# Designing a nanobody against a Streptomyces DUF4982 protein

The target is a DUF4982 domain-containing protein from Streptomyces, possibly just one domain of it.

Target sequence: MGPRHHFHLDARGHSVTVNVEGRRRGAVELLIDGKETGRADLRGRRPLLLCGELPTDPPVTVTVDVTLEPGAPRCVAVIDGAATPMPARPF

Starting nanobody, numbered sequentially along the chain: QVQLQESGGGLVQAGGSLRLSCAASGSSGKLLRWGWYRQAPGKEREQVAGIVGQTYTNYADSVKGRFTISRDNDTVYLQMNSLKPEDTAVYYCAALNVVRGGGVYNSEYWGQGTQVTVSS

All structures and binding outcomes here are computed predictions, not measurements.

## CDR3 and the target's strands

The first step, V98P+G102Y+N106T in the binder's CDR3, is predicted to improve binding and becomes the best design so far. V98 packs against the target's C51 and T63, and proline adds L49 and L50. G102 only grazes the target, whereas tyrosine lies along its T37, G38 and R39 and hydrogen bonds to E36. T106 keeps the asparagine's bond to the target's L49 backbone but loses its packing there. The binder's V99 also gains a backbone bond to L49 and packing on A40 and L50. A stiffer loop with a broad aromatic contact plausibly fits these strands better, though no single change can take the credit.

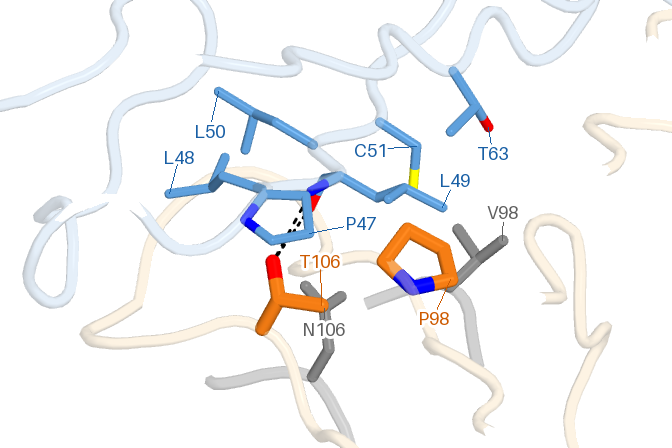
V98P and N106T near the target's L49, C51 and T63, with old side chains gray, new ones orange and target residues blue. Each close-up shows one of several predicted models, with close polar atoms joined by dashes; the discussion ignores those that don't recur across predictions.

Q54N, in CDR2, is predicted to be harmless, with no clear benefit, and is not kept. The glutamine only brushes G81 in a target loop. With asparagine, the two backbones form a hydrogen bond, which alone seems to add little.

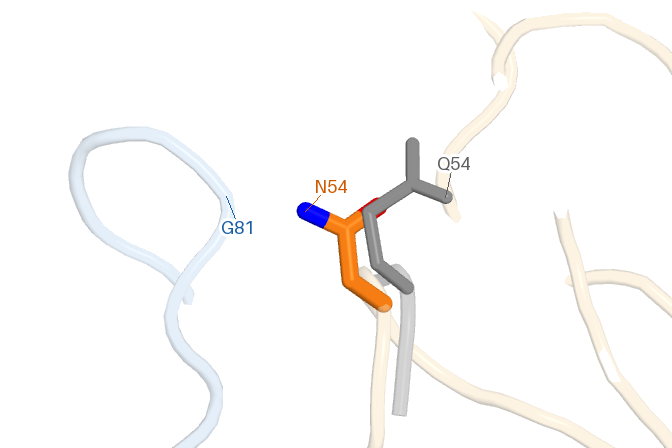
Q54N beside the target's G81.

L96I+Y105A+E108Y, in CDR3, is predicted to impair binding and is dropped. I96 packs on the target's P47 and L49 just as leucine does. Alanine gives up Y105's packing on the target's D41, L42 and R43, making a backbone bond to D41 instead. Y108 rests on R46 and P47 but cannot form the glutamate's salt bridge with R46. The binder's T106 also loses its hydrogen bond. An aromatic ring and a negative charge may suit this arginine-bearing loop better in their original places.

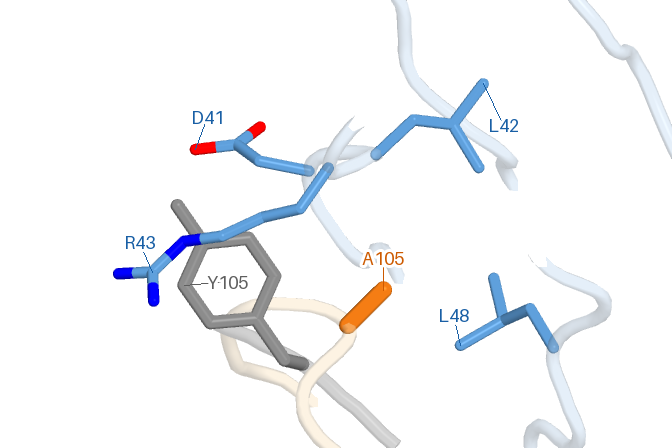
Y105A with the target's D41, L42, R43 and L48.

## CDR2 and the surface around D65

The CDR2 step V52I+Q54N+Y56L is predicted to bind better and becomes the best design so far. V52 packs on the target's D65, while isoleucine lightly touches D65, V76, V78 and A83. N54 again bonds to the G81 backbone and now packs there too. L56 keeps the tyrosine's contacts with V76 and A83 but lets go of P85, and the binder's T55 gains a hydrogen bond to the A83 backbone. Since Q54N alone is predicted to be neutral, the gain probably needs at least one of the other changes. Aliphatic side chains are a reasonable match for this patch of small nonpolar residues.

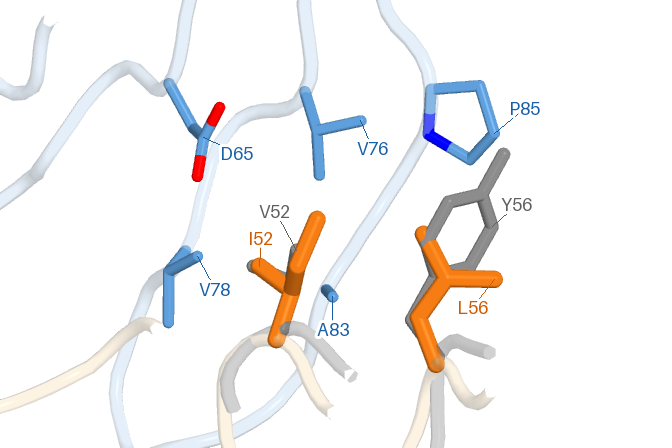
Y56L and V52I near the target's D65, V76, V78 and A83.

R33Y+I52Y+V99K, spanning all three CDRs, is predicted to be very harmful and is rejected. The variant has no reliable placement on the target, so only the old contacts can guide us. The binder's R33 forms a salt bridge with D65, hydrogen bonds to T67 and packs on P47 and L49. Tyrosine removes that charge, a second tyrosine may crowd the spot held by I52, and lysine puts a charge where V99 meets the nonpolar A40 and L50. Any of these could be responsible.

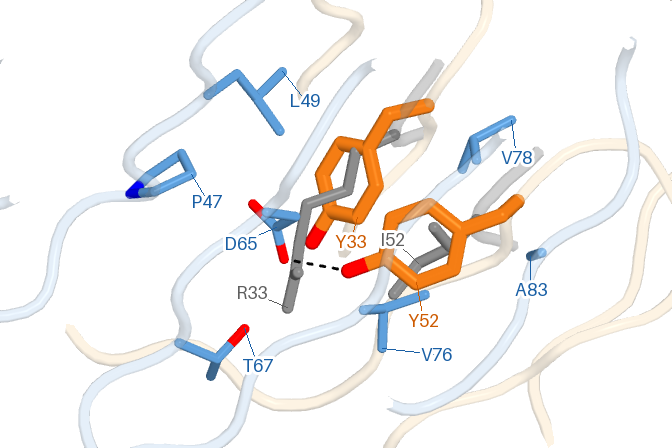
R33Y and I52Y with the target's L49, D65, T67 and V76.

With V99S+Y102G+V104L in CDR3, the design is predicted to bind far worse, and it is set aside. No dependable bound arrangement emerges. Serine offers less nonpolar surface than V99 for the target's A40 and L50, and glycine removes the ring that covers T37 to R39. V104 bonds to the target's D41 through its backbone, which leucine could also do, so the other two changes are the likelier causes.

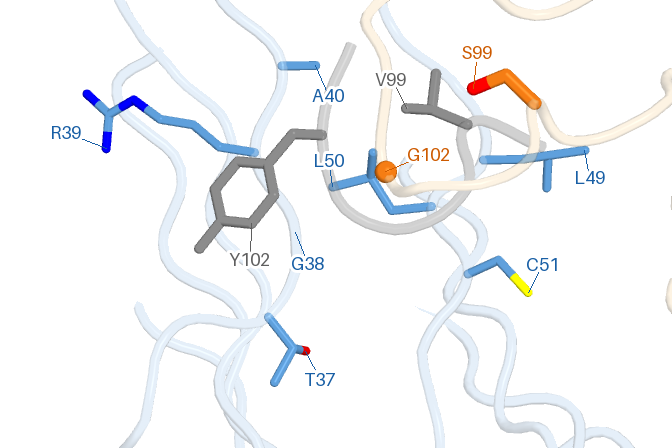
Y102G and V99S near the target's T37 to A40 and L49 to C51.

R33M alone, in CDR1, is predicted to impair binding severely and is not adopted. Where this variant would sit is uncertain. Methionine is long and flexible and could in principle pack on the target's P47 and L49, but it replaces neither the salt bridge to D65 nor the hydrogen bond to T67. This single change suggests that arginine's charged tip matters greatly.

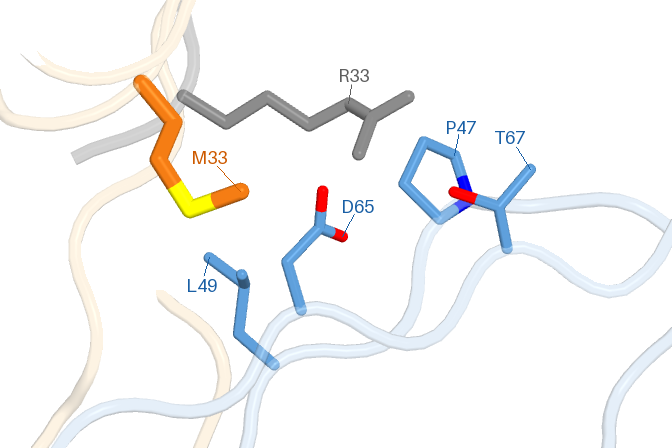
R33M with the target's P47, L49, D65 and T67.

## Backbone pairing and its neighbors

V99P, a single change in CDR3, is predicted to be very harmful and is discarded. It yields no trustworthy bound structure. V99 makes backbone hydrogen bonds with the target's L49 and C51, much as neighboring strands pair in a sheet. Proline has no amide hydrogen to donate and restricts the backbone, so it probably disrupts that pairing.

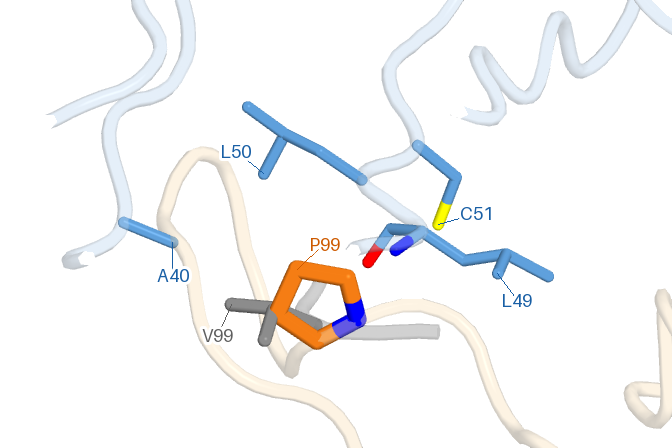
V99P, overlaid on the earlier design's pose, with the target's A40 and L49 to C51.

L56I+V99I+G101F is predicted to bind worse and is not kept. In CDR2, I56 extends leucine's contacts to the target's T84 and P85. In CDR3, I99 retains the backbone pairing but loses valine's packing on A40 and L50. G101 bonds to the backbones of both R39 and C51, whereas phenylalanine makes neither bond and only skims the surface. The binder's Y102 and V104 lose their hydrogen bonds too. There may be little room for added bulk where the loop runs between the two target strands.

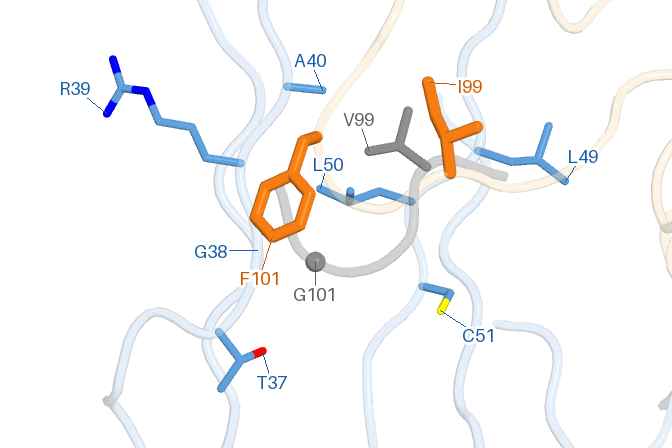
V99I and G101F near the target's R39, A40, L50 and C51.

L32S, in CDR1, is predicted to be helpful and becomes the best design so far. Leucine packs on the target's T63 and V78, while serine makes only slight contact with L49 and T63. Elsewhere, the binder's I52 now packs on D65, and P98 gains packing on L50. The smaller side chain may let these neighbors settle closer, although the contacts do not establish why it helps.

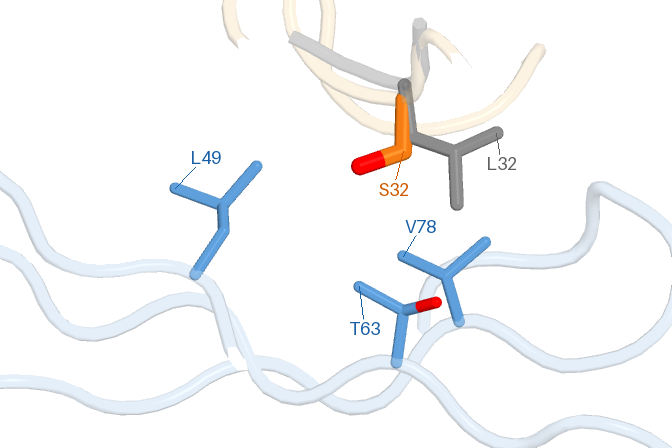
L32S with the target's L49, T63 and V78.

T57P+V99P+R100S is predicted to impair binding greatly and is rejected. Position 57, in CDR2, has no consistent target contact before or after. In CDR3, P99 keeps the backbone bond to the target's C51 but loses the one to L49, as a missing amide hydrogen would suggest, and no longer packs on A40. S100 gives up most of arginine's contact with C51, and the binder's R33 and L96 lose some packing. V99P, already predicted to be very harmful alone, could account for the result.

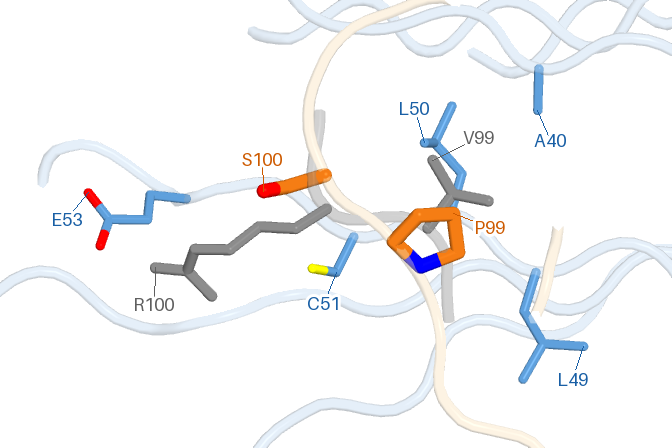
V99P and R100S near the target's A40 and L49 to C51.

## The D65 region and the strand edges

With I52N alone, the binder is predicted to bind much worse, so isoleucine stays. Asparagine hydrogen bonds to the target's D65 but gives up packing on D65 and V76. The binder's R33 also loses packing on L49 and D65, and E108 loses its salt bridge with R46. The new polar bond apparently cannot replace a compact nonpolar contact, even beside an acidic residue.

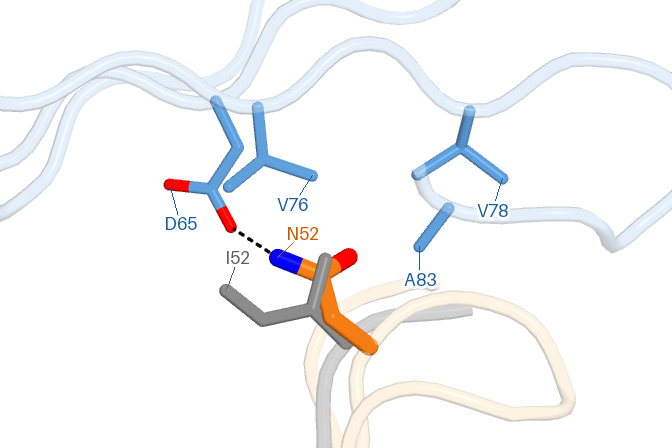
I52N with the target's D65, V76, V78 and A83.

I52Y+G53Y+P98I is predicted to be very harmful and is dropped. No convincing placement results. In CDR2, large rings replace I52 and a glycine that lies near the target's V78 and G81, which may cause crowding. In CDR3, isoleucine removes the rigid proline that rests on L49 to C51 and T63. These effects cannot be separated.

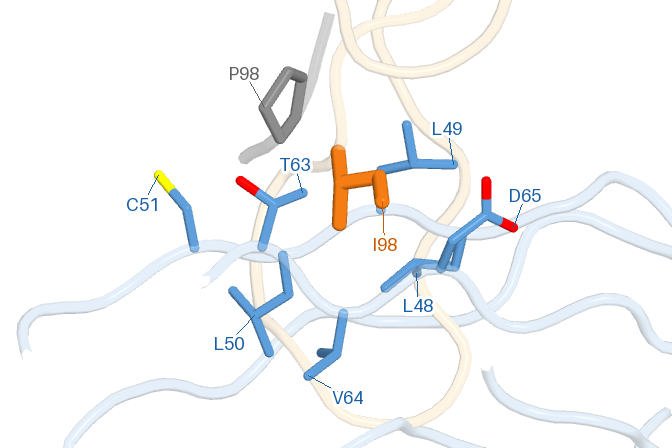
P98I, overlaid on the earlier design's pose, near the target's L49 to C51 and T63.

P98T+V99M+Y102S, in CDR3, is predicted to impair binding and is not adopted. Threonine keeps proline's contacts with the target's L49 and C51 but loses L50 and T63. M99 preserves both valine's packing and its backbone bonds. S102 packs only on R39, giving up T37, G38 and the bond to E36. The binder's G101 loses its bond to C51, and the backbone bond to D41 passes from V104 to G103. The reduced contact at positions 98 and 102 is a likelier cause than the methionine.

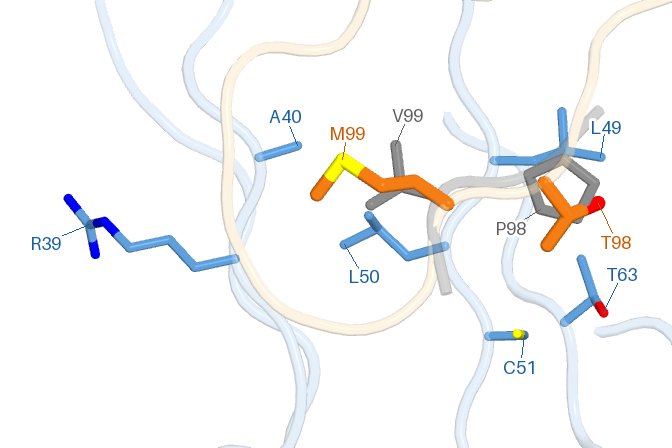
V99M and P98T near the target's A40, L49 to C51 and T63.

R33K+L96V+G103S is predicted to bind far worse and is set aside. Lysine keeps the salt bridge with the target's D65 but loses arginine's bond to T67 and packing on P47. The shorter V96 also loses P47, retaining L49. S103 lacks glycine's backbone bond to R39, and the binder's G101 loses its bond to C51. Positive charge at position 33 may not be enough, though the CDR3 changes could equally be to blame.

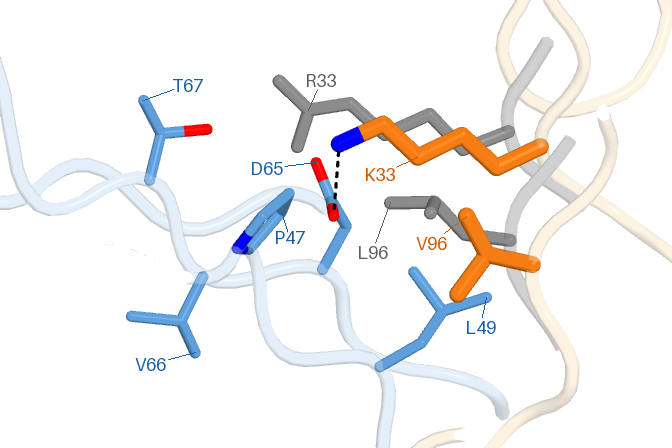
R33K and L96V with the target's P47, L49, D65 and T67.

N54G+Y102R+Y105T is predicted to impair binding severely and is rejected. G54 keeps the backbone bond to the target's G81 without asparagine's packing. R102 forms a salt bridge with E36, but it also brings positive charge near the target's R39 and loses tyrosine's packing on T37 and G38. T105 only grazes R43, on which tyrosine packs. The binder's T55 and G101 lose bonds to A83 and C51, respectively. Repulsion and lost packing plausibly outweigh the new salt bridge.

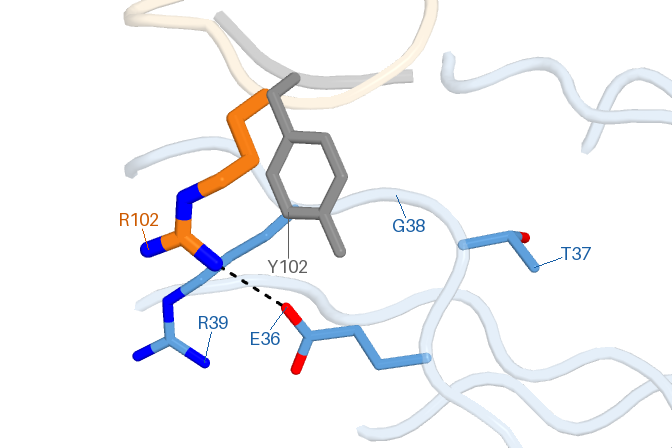
Y102R with the target's E36, T37, G38 and R39.

P98E+G101L+Y102L, in CDR3, is predicted to be very harmful and is discarded. Its position on the target is unresolved. Glutamate would put a charge on the largely nonpolar surface beneath P98. Leucine adds bulk where G101 bonds to both target strands, and L102 lacks the hydroxyl that tyrosine can offer to E36. Each is a possible cause.

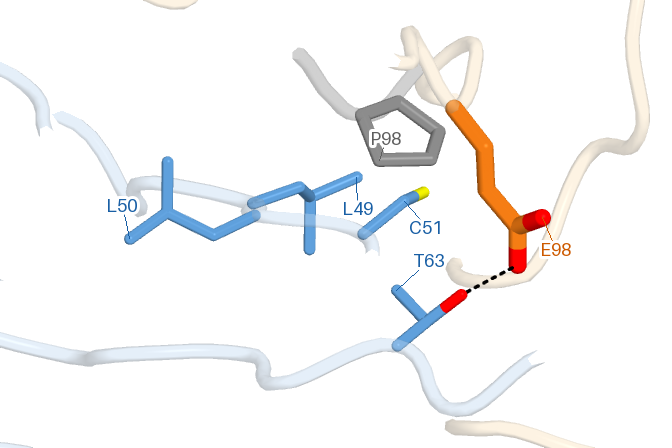
P98E near the target's L49, L50, C51 and T63.

## The whole interface

The best design overall carries L32S+V52I+Q54N+Y56L+V98P+G102Y+N106T. It is predicted to bind far better than the starting nanobody, with moderate confidence in the modelled interface.

Final sequence: QVQLQESGGGLVQAGGSLRLSCAASGSSGKLSRWGWYRQAPGKEREQVAGIIGNTLTNYADSVKGRFTISRDNDTVYLQMNSLKPEDTAVYYCAALNPVRGYGVYTSEYWGQGTQVTVSS

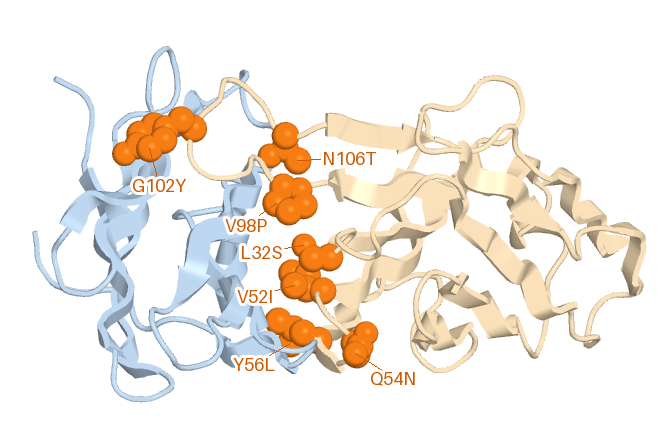
The final complex, with the target pale blue, the binder pale orange and side chains that differ from the start as orange spheres.

The predictions favor a CDR3 that pairs its backbone with the target's strands at R39 to D41 and L49 to C51. At binder position 99, they favor valine, which combines nonpolar packing with a free amide hydrogen. Around it they favor a rigid P98, glycines at 101 and 103, and Y102 reaching toward E36. L96 packs on the target's P47 and L49, while Y105 and E108 meet its R43 and R46. Support for these surrounding choices comes only from combined changes.

In the other loops, the predictions favor R33 against the target's D65 and T67, a small serine at 32, and aliphatic side chains at 52 and 56 facing V76 and its neighbors. Single changes argue most clearly against removing the charge at 33, placing proline at 99 or putting a polar asparagine at 52. Combined changes also caution against bulk at 52, 53 and 101, and against giving up the tyrosine at 102.